# Side-chain choices in a nanobody against a DUF2911 protein

The site on this DUF2911 domain-containing protein is built largely from loops, where aromatic rings and prolines lie among charged side chains and exposed backbone. A binder has to cover the nonpolar surface while compensating the polar groups for the water they lose.

Target sequence: MHLRSLALAACCTLLTTATTLQINAQSGGVQTDSAQPSSKPVASPPATAEVSLNGKQLTIKYNSPRLKGRTIGTTIVPYGQVWRTGANPATTFITATNLKIGTLDVPAGTYTLYTLPSASQWLLIVNKQTGQWGTDYSQAKDLGRTPMTSKTLPASQENMSISFDHTKGATTELHVKWATTDEYVTVKAE

Starting nanobody (VHH) sequence: QVQLVESGGALVQPGGSLRLSCAASGFTFSNSLMRWYRQAPGKEREWVAGIIIQLDLISYEDSVKGRFTISRDDARNTVYLQMNSLKPEDTAVYYCAARAYSDDPFDPGYEYWGQGTQVTVSS

Predicted complex (target, then binder):
């Protein structure tokens, strides 16, 4: 009686092993990640930041991840590594006018925004790639990098956000906020 | 289980047209980056076109701009590559690739690939 039950359990194990082989044969790269994509929507919703300077639109399109009890600089957004500043696809920046962003001259056009997080001073990276996955960063495509200014938010923010704050005339501030982190840079239309 | 199934590859004369299709399943289509790549014999695989479905953000490699158009049918979870004014240098195996979203902002994700479809542009 007991020996037959053990044999049936072994057959069920073989079925699960056969099910897992199909996906890995199709990889075109040297990816060893066994994680499968979810058939359900992920929790990082799309978000948009917009501002008008001199009647010209600036737009940032991104996906907004949640903190979920994780810590900036350690368990997520490790310091010293280029970060997509969002989730999933790269964070897209579209400007209808030439800008000064911190120390950078940025012609009108479409760009990707990255950051280089740091315990001391973050950098904003303006990159000429567009439409890529957020981790597909190429430094050779950087337009430039500029220092950001750090502030501490009075309360922790669960959803990462990008916003244009303190707009006056042709000048605004581009803010990246998450948890108690607020990193910003001045943006001026030219 | 993720599947990407390309179809529409054929032999065509220079100046001709083809439409490639990639039917996708096993992930939420609206939460994906869908891309076309190609690989000519003896060459590295190269990116051709891509679409971030949720943002409707489309990009092309420079050599195909104005000749190739990427589009989608959300009801059928399918992306297309309309290829016009085909040249002998467009001869390649064309691959559909997908990255589905995750909630980890640092996760590079897994890129899924179709089997490829052969496009041959020859007199």
């Amino acid at each position: 009686m007991h020996l037959r039950s053990l044999a049936l359990a072994a057959c069920c194990t073989l079925l699960t092993t056969a099910t897992t082989l199909q996906i890995n044969a199709q990889s075109g790269g040297v990816q060893t990640d066994s994680a499968q994509p979810s058939s359900k929507p992920v929790a990082s919703p799309p978000a948009t930041a917009e501002v008008s300077l001199n009647g010209k639109q600036l737009t940032i399109k991104y996906n907004s991840p949640r903190l979920k009890g994780r810590t900036i600089g350690t368990t997520i957004v490790p310091y010293g590594q280029v970060w997509r500043t969002g989730a999933n696809p790269a964070t897209t920046f579209i400007t209808a006018t030439n800008l000064k962003i911190g120390t950078l001259d940025v012609p009108a056009g479409t760009y990707t925004l990255y950051t280089l997080p740091s315990a001391s001073q973050w950098l904003l990276i303006v990159n000429k790639q567009t439409g890529q996955w957020g981790t597909d960063y190429s430094q050779a495509k950087d337009l430039g990098r500029t220092p950001m200014t750090s502030k501490t938010l009075p309360a922790s923010q669960e959803n990462m956000s990008i916003s244009f704050d303190h707009t006056k005339g042709a000048t605004t501030e581009l803010h990246v906020k998450w948890a108690t982190t607020d990193e910003y840079v001045t943006v001026k239309a030219e | 289980q993720v599947q990407l199934v390309e179809s529409g590859g054929a032999l065509v004369q220079p100046g001709g047209s083809l439409r490639l299709s990639c039917a996708a399943s096993g992930f939420t289509f609206s939460n994906s980056l869908m891309r076309w790549y190609r690989q000519a014999p003896g060459k590295e695989r190269e990116w051709v076109a891509g679409i971030i479905i949720q943002l409707d953000l489309i990009s092309y490699e420079d050599s195909v701009k104005g000749r190739f158009t990427i589009s989608r049918d959300d009801a059928r979870n399918t992306v297309y590559l309309q290829m016009n004014s085909l040249k002998p240098e467009d001869t390649a195996v064309y691959y559909c690739a997908a990255r589905a979203y995750s909630d980890d902002p640092f996760d590079p994700g897994y890129e899924y690939w179709g089997q490829g479809t052969q496009v041959t542009v020859s007199s």

All structures and binding effects described here are computed, not measured. Residues are numbered sequentially along each chain, rather than by an antibody convention. Each step edits the best design so far and is compared with it.

## 1. Q54S + A100P

The predicted consequence of Q54S + A100P for complex formation is a gain. In CDR2, Gln54 rests against target Pro46 and hydrogen-bonds to target Asn63, while serine hardly reaches either. In CDR3, Ala100 lies against target Pro37, whereas proline only grazes target Trp133. The binder shifts, bringing its Leu55 onto target Pro46 and Tyr62. That packing, or a stiffer CDR3, may account for the gain, but neither edit can be credited alone. Both are carried forward.

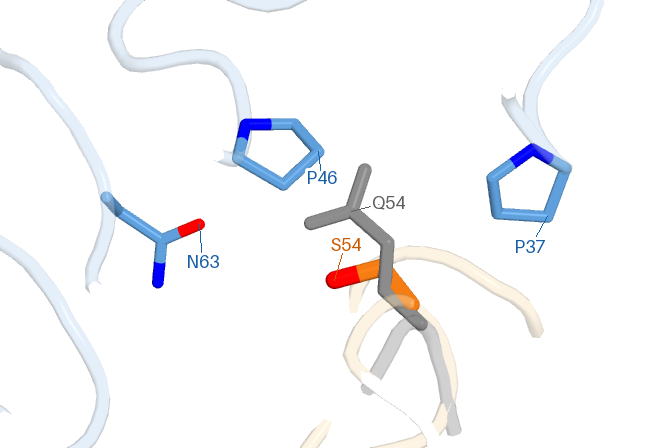
Q54S, with the old side chain in gray, the new one in orange, and target Pro37, Pro46 and Asn63 in blue. Here and below, any dashes link polar atoms that lie close in one sampled model; a bond that most other predictions lack is treated as absent in the text.

## 2. Y101L

The modelled grip of the Y101L variant loosens sharply. Tyr101 in CDR3 nestles against target Asn88, Pro89 and Trp133, and with leucine no reliable binding arrangement emerges. Hydrophobicity alone seems a poor substitute for a broad, flat ring against proline and tryptophan. Tyrosine stays.

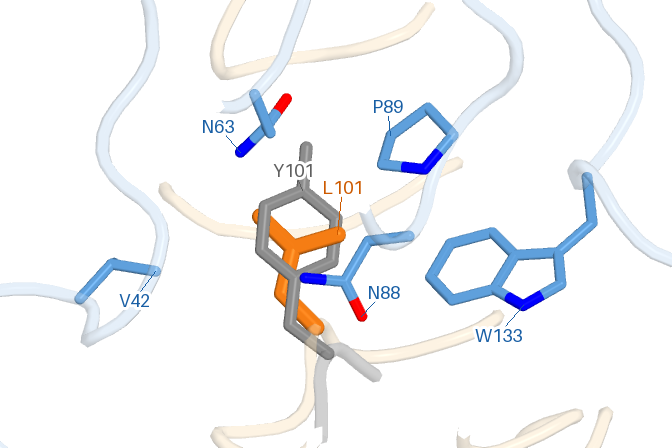
Y101L with target Val42, Asn63, Asn88, Pro89 and Trp133.

## 3. G109I

Should G109I be made, recognition of the target is predicted to deteriorate severely. Gly109 in CDR3 only brushes target Trp133, yet the isoleucine variant cannot be placed with confidence. A bulky, branched side chain may crowd this spot or distort the loop. The edit is dropped.

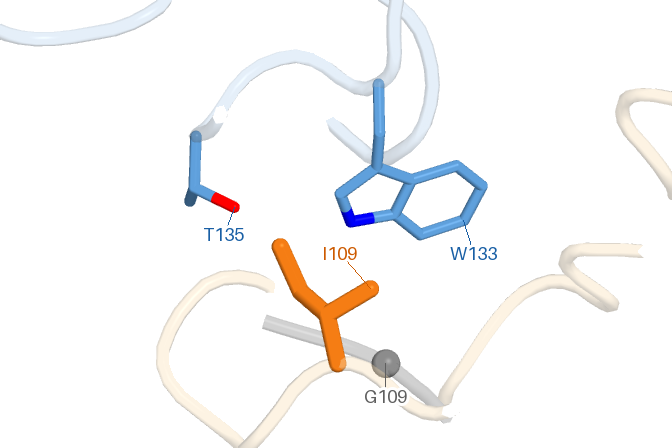
G109I laid onto the earlier design's pose, beside target Trp133 and Thr135.

## 4. D104P

For D104P, binding is expected to hold about level. Asp104 in CDR3 scarcely meets target Arg70, whereas proline hydrogen-bonds to it through the backbone and leans on target Ala87. Salt bridges form nearby as the binder moves, but its Pro105 loses contact with target Pro65 and Arg84. Gains and losses appear to cancel, and aspartate is retained.

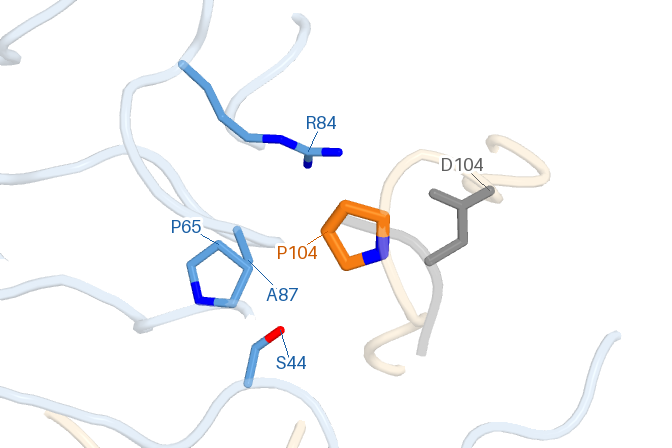
D104P with target Ser44, Pro65, Arg84 and Ala87, the old binder overlaid on the new pose.

## 5. L33Y

Following L33Y, the nanobody is predicted to bind more weakly. Leu33 in CDR1 fits against target Gln132 and Trp133. Tyrosine keeps the tryptophan contact and hydrogen-bonds to the backbone of target Gly131, but the salt bridge from binder Arg99 to target Asp136 is lost. Accommodating the larger ring may cost more than new hydrogen bonds repay, so leucine remains.

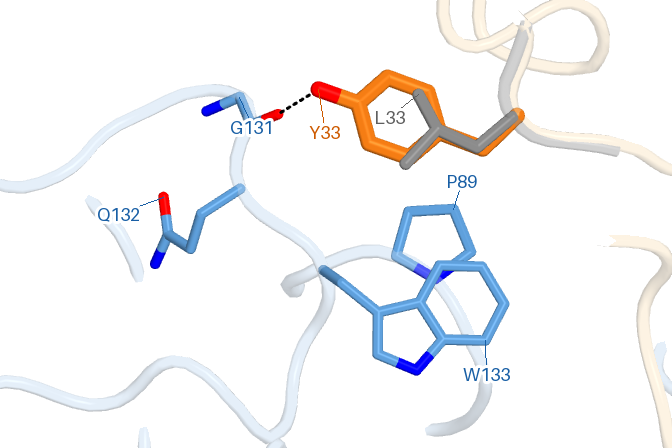
L33Y with target Pro89, Gly131, Gln132 and Trp133, the old binder overlaid on the new pose.

## 6. L57V

L57V brings a computed gain in complex formation. At this CDR2 position, valine touches target Lys61 and Thr92 just as leucine does, while a shift in pose gives binder Ser59 a hydrogen bond to target Thr130. The shorter side chain plausibly lets this part of CDR2 settle better without sacrificing packing. The edit is carried forward.

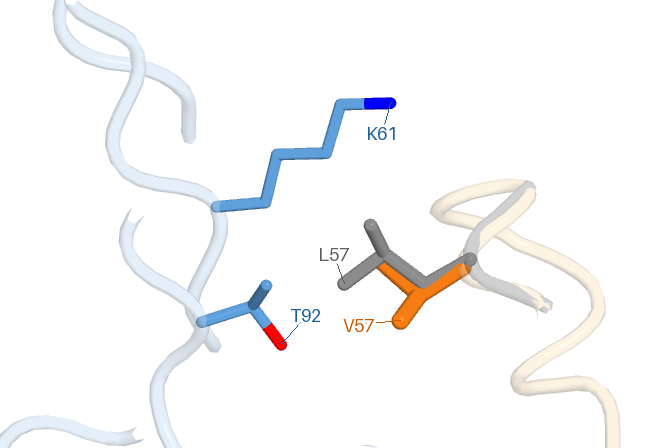
L57V with target Lys61 and Thr92, the old binder overlaid on the new pose.

## 7. S54D

The predicted grip of the S54D variant tightens. Ser54 in CDR2 hardly reaches target Pro46, but aspartate sits against it and hydrogen-bonds to target Asn63. Binder Pro105 also picks up target Ala87. Extra reach and a good acceptor for the asparagine amide probably help. The original glutamine makes similar contacts, though it is never compared directly with aspartate. S54D joins the best design so far.

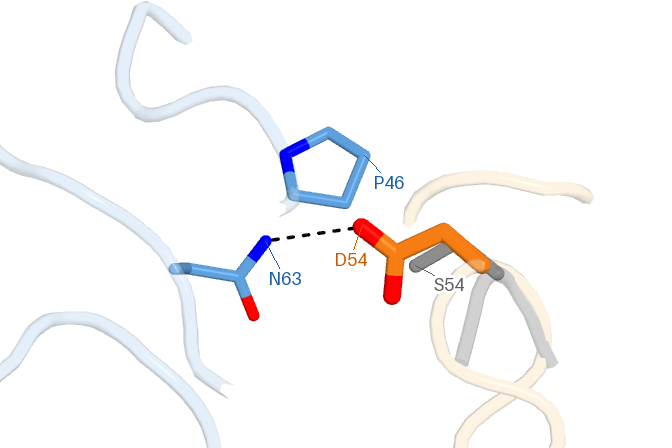
S54D beside target Pro46 and Asn63.

## 8. L33E

With L33E, recognition of the target is expected to deteriorate greatly. Glutamate at this CDR1 position meets target Pro89 in place of Gln132 and Trp133, and binder Ser59 loses its hydrogen bond to target Thr130. The likely costs are lost nonpolar packing and a charge partly shielded from water. The edit is set aside.

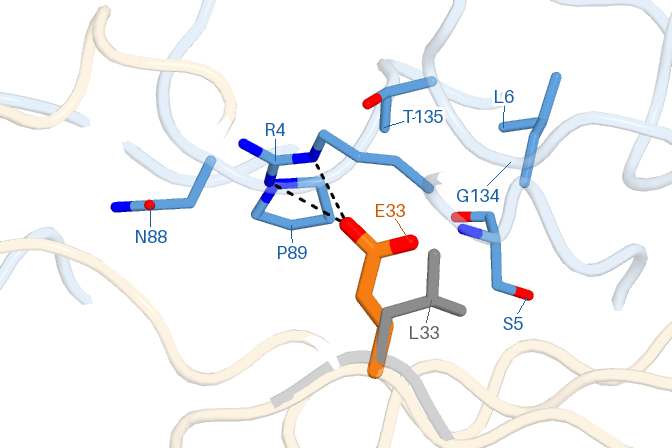
L33E with target residues including Asn88, Pro89, Gly134 and Thr135, the old binder overlaid on the new pose.

## 9. L55Q + S102G

For L55Q + S102G, the model expects binding to fall. Leu55 in CDR2 covers target Pro46, Lys61 and Tyr62. Glutamine gives up the proline and tyrosine while adding hydrogen bonds to target Lys61, Ala90 and Thr92. In CDR3, glycine preserves the backbone bond from position 102 to target Asn88. Polar bonds may be poor compensation for nonpolar cover, or glycine may slacken the loop; this step cannot separate the two. Neither edit is kept.

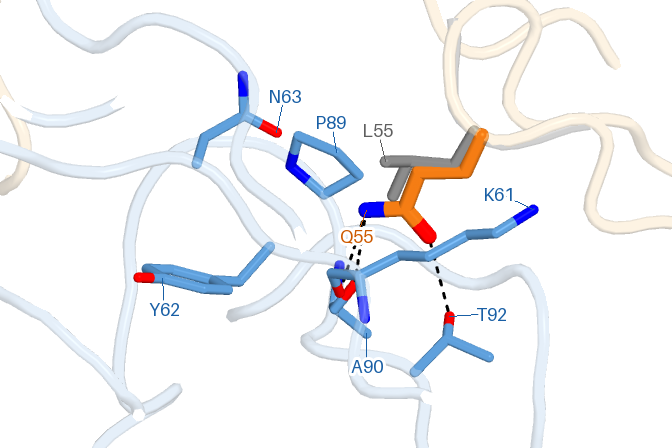
L55Q with target residues including Lys61, Tyr62, Ala90 and Thr92, the old binder overlaid on the new pose.

## 10. G109A

Following G109A, the nanobody is predicted to bind about as strongly as before. The added methyl in CDR3 turns a glancing contact with target Trp133 into packing, while binder Pro105 loses its hold on target Pro65, Arg84 and Ala87. Together with step 3, this suggests room for a small side chain but not a bulky one. Glycine stays.

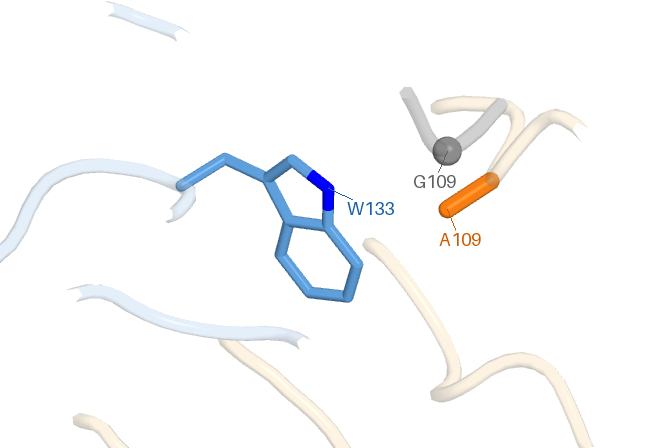
G109A beside target Trp133.

## 11. I52V + P105D

I52V + P105D makes no clear difference to predicted complex formation. In CDR2, valine keeps isoleucine's contact with target Pro89 but misses Gly131. In CDR3, aspartate trades proline's packing against target Arg70 and Ala87 for a salt bridge to that arginine, and retains the backbone bond to target Arg84. The ion pair may only repay the cost of shedding water, or the edits may offset each other. Neither is adopted.

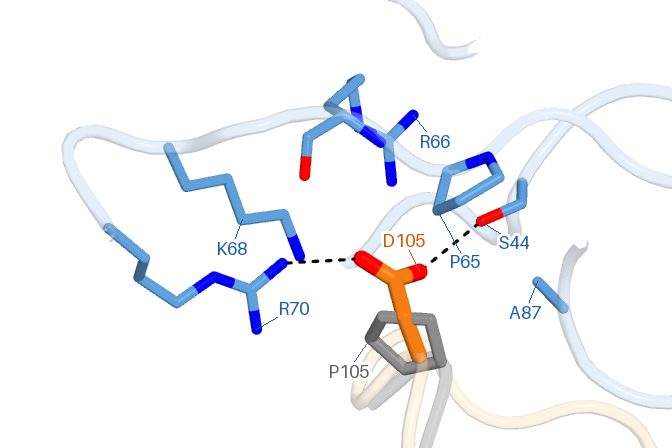
P105D with target Ser44, Pro65, Arg66, Lys68, Arg70 and Ala87.

## 12. P105G

The computed grip of the P105G variant neither tightens nor loosens appreciably. Removing this CDR3 ring forfeits its packing against target Pro65, Arg70 and Ala87, but binder Phe106 takes over the first two. Glycine keeps the backbone bond to target Arg84 and bonds to the backbone of target Asn88 as well. The loop seems able to rearrange around different residues here. Proline is retained.

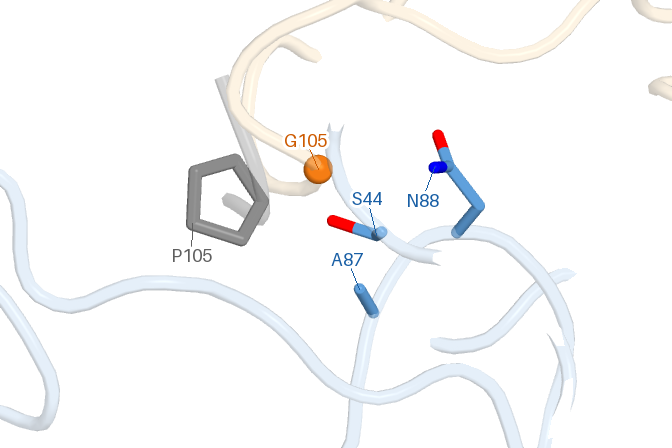
P105G with target Ser44, Ala87 and Asn88, the old binder overlaid on the new pose.

## 13. R35L

Should R35L be made, recognition is predicted to continue essentially unaltered. Arg35 in CDR1 forms a salt bridge with target Asp136 in the starting design, but only skims the target in the best design so far. Leucine makes no consistent contact. There is apparently little to lose here, and the edit is not taken up.

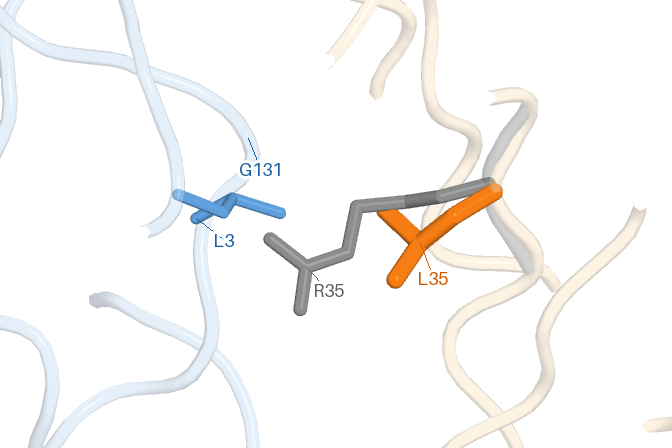
R35L with target Leu3 and Gly131, the old binder overlaid on the new pose.

## 14. S59K

For S59K, binding is expected to fall steeply. Ser59 in CDR2 tucks against target Thr130, hydrogen-bonding to it and to the backbone of target Gly131. Lysine retains only the hydrogen bonding to the threonine. A long, charged chain probably cannot reproduce the close fit of a small hydroxyl against this loop. Serine stays.

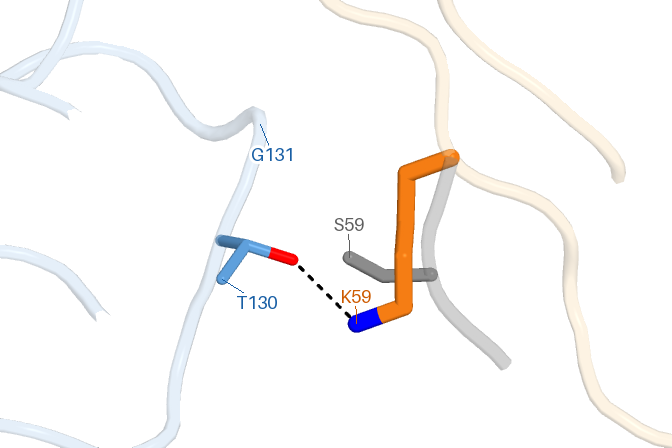
S59K beside target Thr130 and Gly131.

## 15. Y101A

Following Y101A, modelled binding is far weaker. The CDR3 tyrosine spans target Asn63, Asn88, Pro89 and Trp133, whereas alanine makes only faint contact with Asn88 and Trp133. Truncation presumably leaves the ring's space unfilled, which agrees with the leucine result in pointing to a need for size and shape. The edit is discarded.

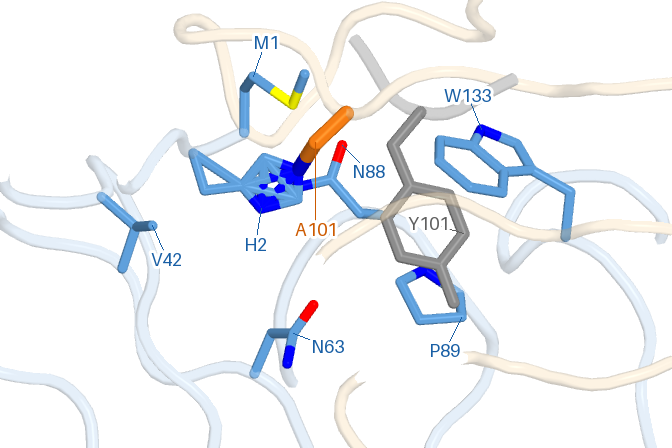
Y101A with target residues including Asn63, Asn88, Pro89 and Trp133.

## 16. L33S

The predicted consequence of L33S for complex formation is a large loss. Serine in CDR1 still touches target Trp133 but no longer Gln132, and binder Ser59 loses its hydrogen bonds to target Thr130 and Gly131. Since tyrosine, glutamate and serine all fall short, a medium-sized aliphatic side chain seems best at seating the binder against this loop. Leucine is kept.

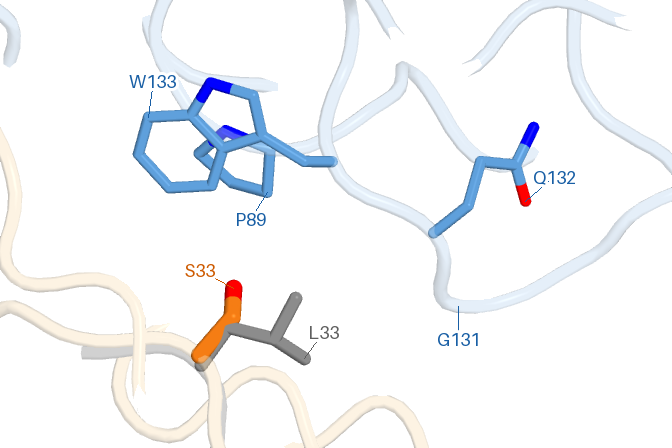
L33S with target Pro89, Gly131, Gln132 and Trp133.

## 17. V57T + Y101V

The modelled grip of the V57T + Y101V variant loosens drastically. Beforehand, Val57 in CDR2 lies against target Lys61 and Thr92, and Tyr101 in CDR3 fills the space beside target Pro89 and Trp133. The variant has no dependable pose from which to read contacts. Steps 2 and 15 make loss of the ring a likely cause, while the threonine's effect remains unknown. Both edits are dropped.

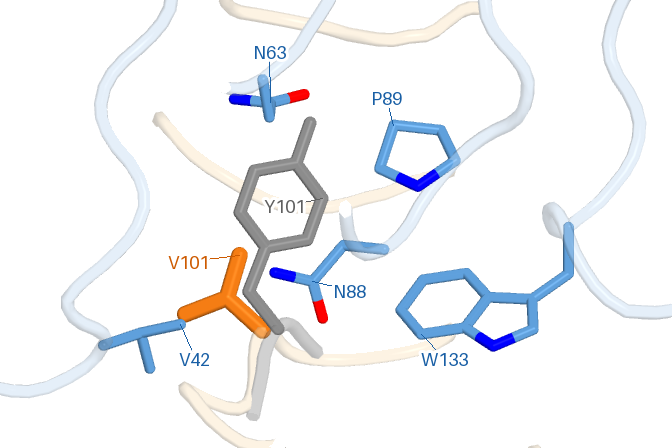
Y101V laid onto the earlier design's pose, with target Val42, Asn63, Asn88, Pro89 and Trp133.

## 18. N31T + D54S

With N31T + D54S, recognition is predicted to deteriorate sharply. Asn31 in CDR1 only grazes target Val42, and threonine finds no lasting partner. In CDR2, serine touches target Pro46 but lacks aspartate's hydrogen bond to target Asn63. Binder Tyr101 also slips off target Pro89 and Trp133. Step 7 suggests that removing the aspartate contributes, although N31T may share the cost. Neither edit is carried forward.

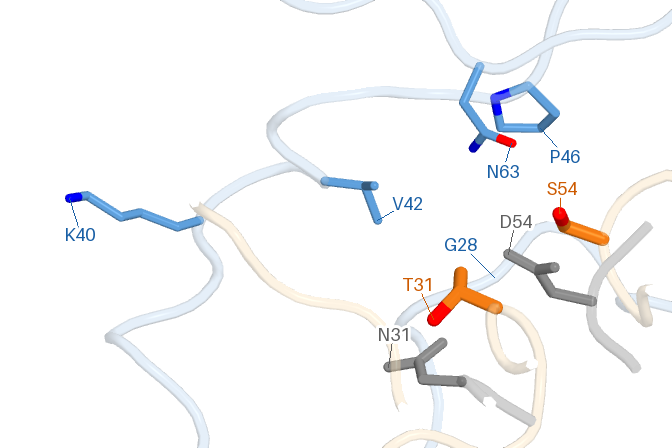
N31T + D54S with target Gly28, Lys40, Val42, Pro46 and Asn63.

## The resulting design

The best design overall is the one from step 7. It differs from the start by Q54D + L57V + A100P, is predicted to bind far better, and has a confidently modelled interface.

Final sequence: QVQLVESGGALVQPGGSLRLSCAASGFTFSNSLMRWYRQAPGKEREWVAGIIIDLDVISYEDSVKGRFTISRDDARNTVYLQMNSLKPEDTAVYYCAARPYSDDPFDPGYEYWGQGTQVTVSS

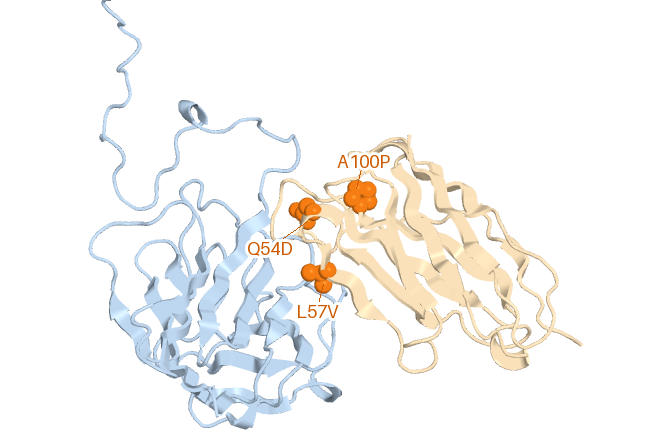
The whole final complex, with the target in pale blue, the binder in pale orange and the side chains that differ from the start as orange spheres.

## What this target wants from a binder

The predictions favor closely fitted packing around target Pro89 and Trp133. The binder supplies it with an aromatic Tyr101 and an aliphatic Leu33, and every tested replacement of either lowers predicted binding. Binder Ile52 and Arg99 add to this patch, the arginine also pairing with target Asp136.

In CDR2, the preferred combination is an acceptor, Asp54, facing target Asn63; a compact Val57 against target Lys61 and Thr92; and a small hydroxyl, Ser59, at target Thr130 and Gly131. A nonpolar Leu55 also looks worth keeping in the binder, though that evidence comes from a paired edit.

Binder residues 102 and 105 to 108 offer backbone hydrogen bonds to target Asn88, Arg84 and Trp133, while binder Phe106, never varied, covers target Ile76, Val77, Trp83 and Trp178. Binder positions 35, 104 and 105 tolerate the substitutions tried without benefiting from them.

The predictions argue against removing the binder's ring at 101, putting polar or larger residues at 33, lysine at 59 or bulk at 109. An added hydrogen bond or salt bridge should be judged by what happens across the whole interface, because several variants gain such bonds while losing packing and show no predicted improvement.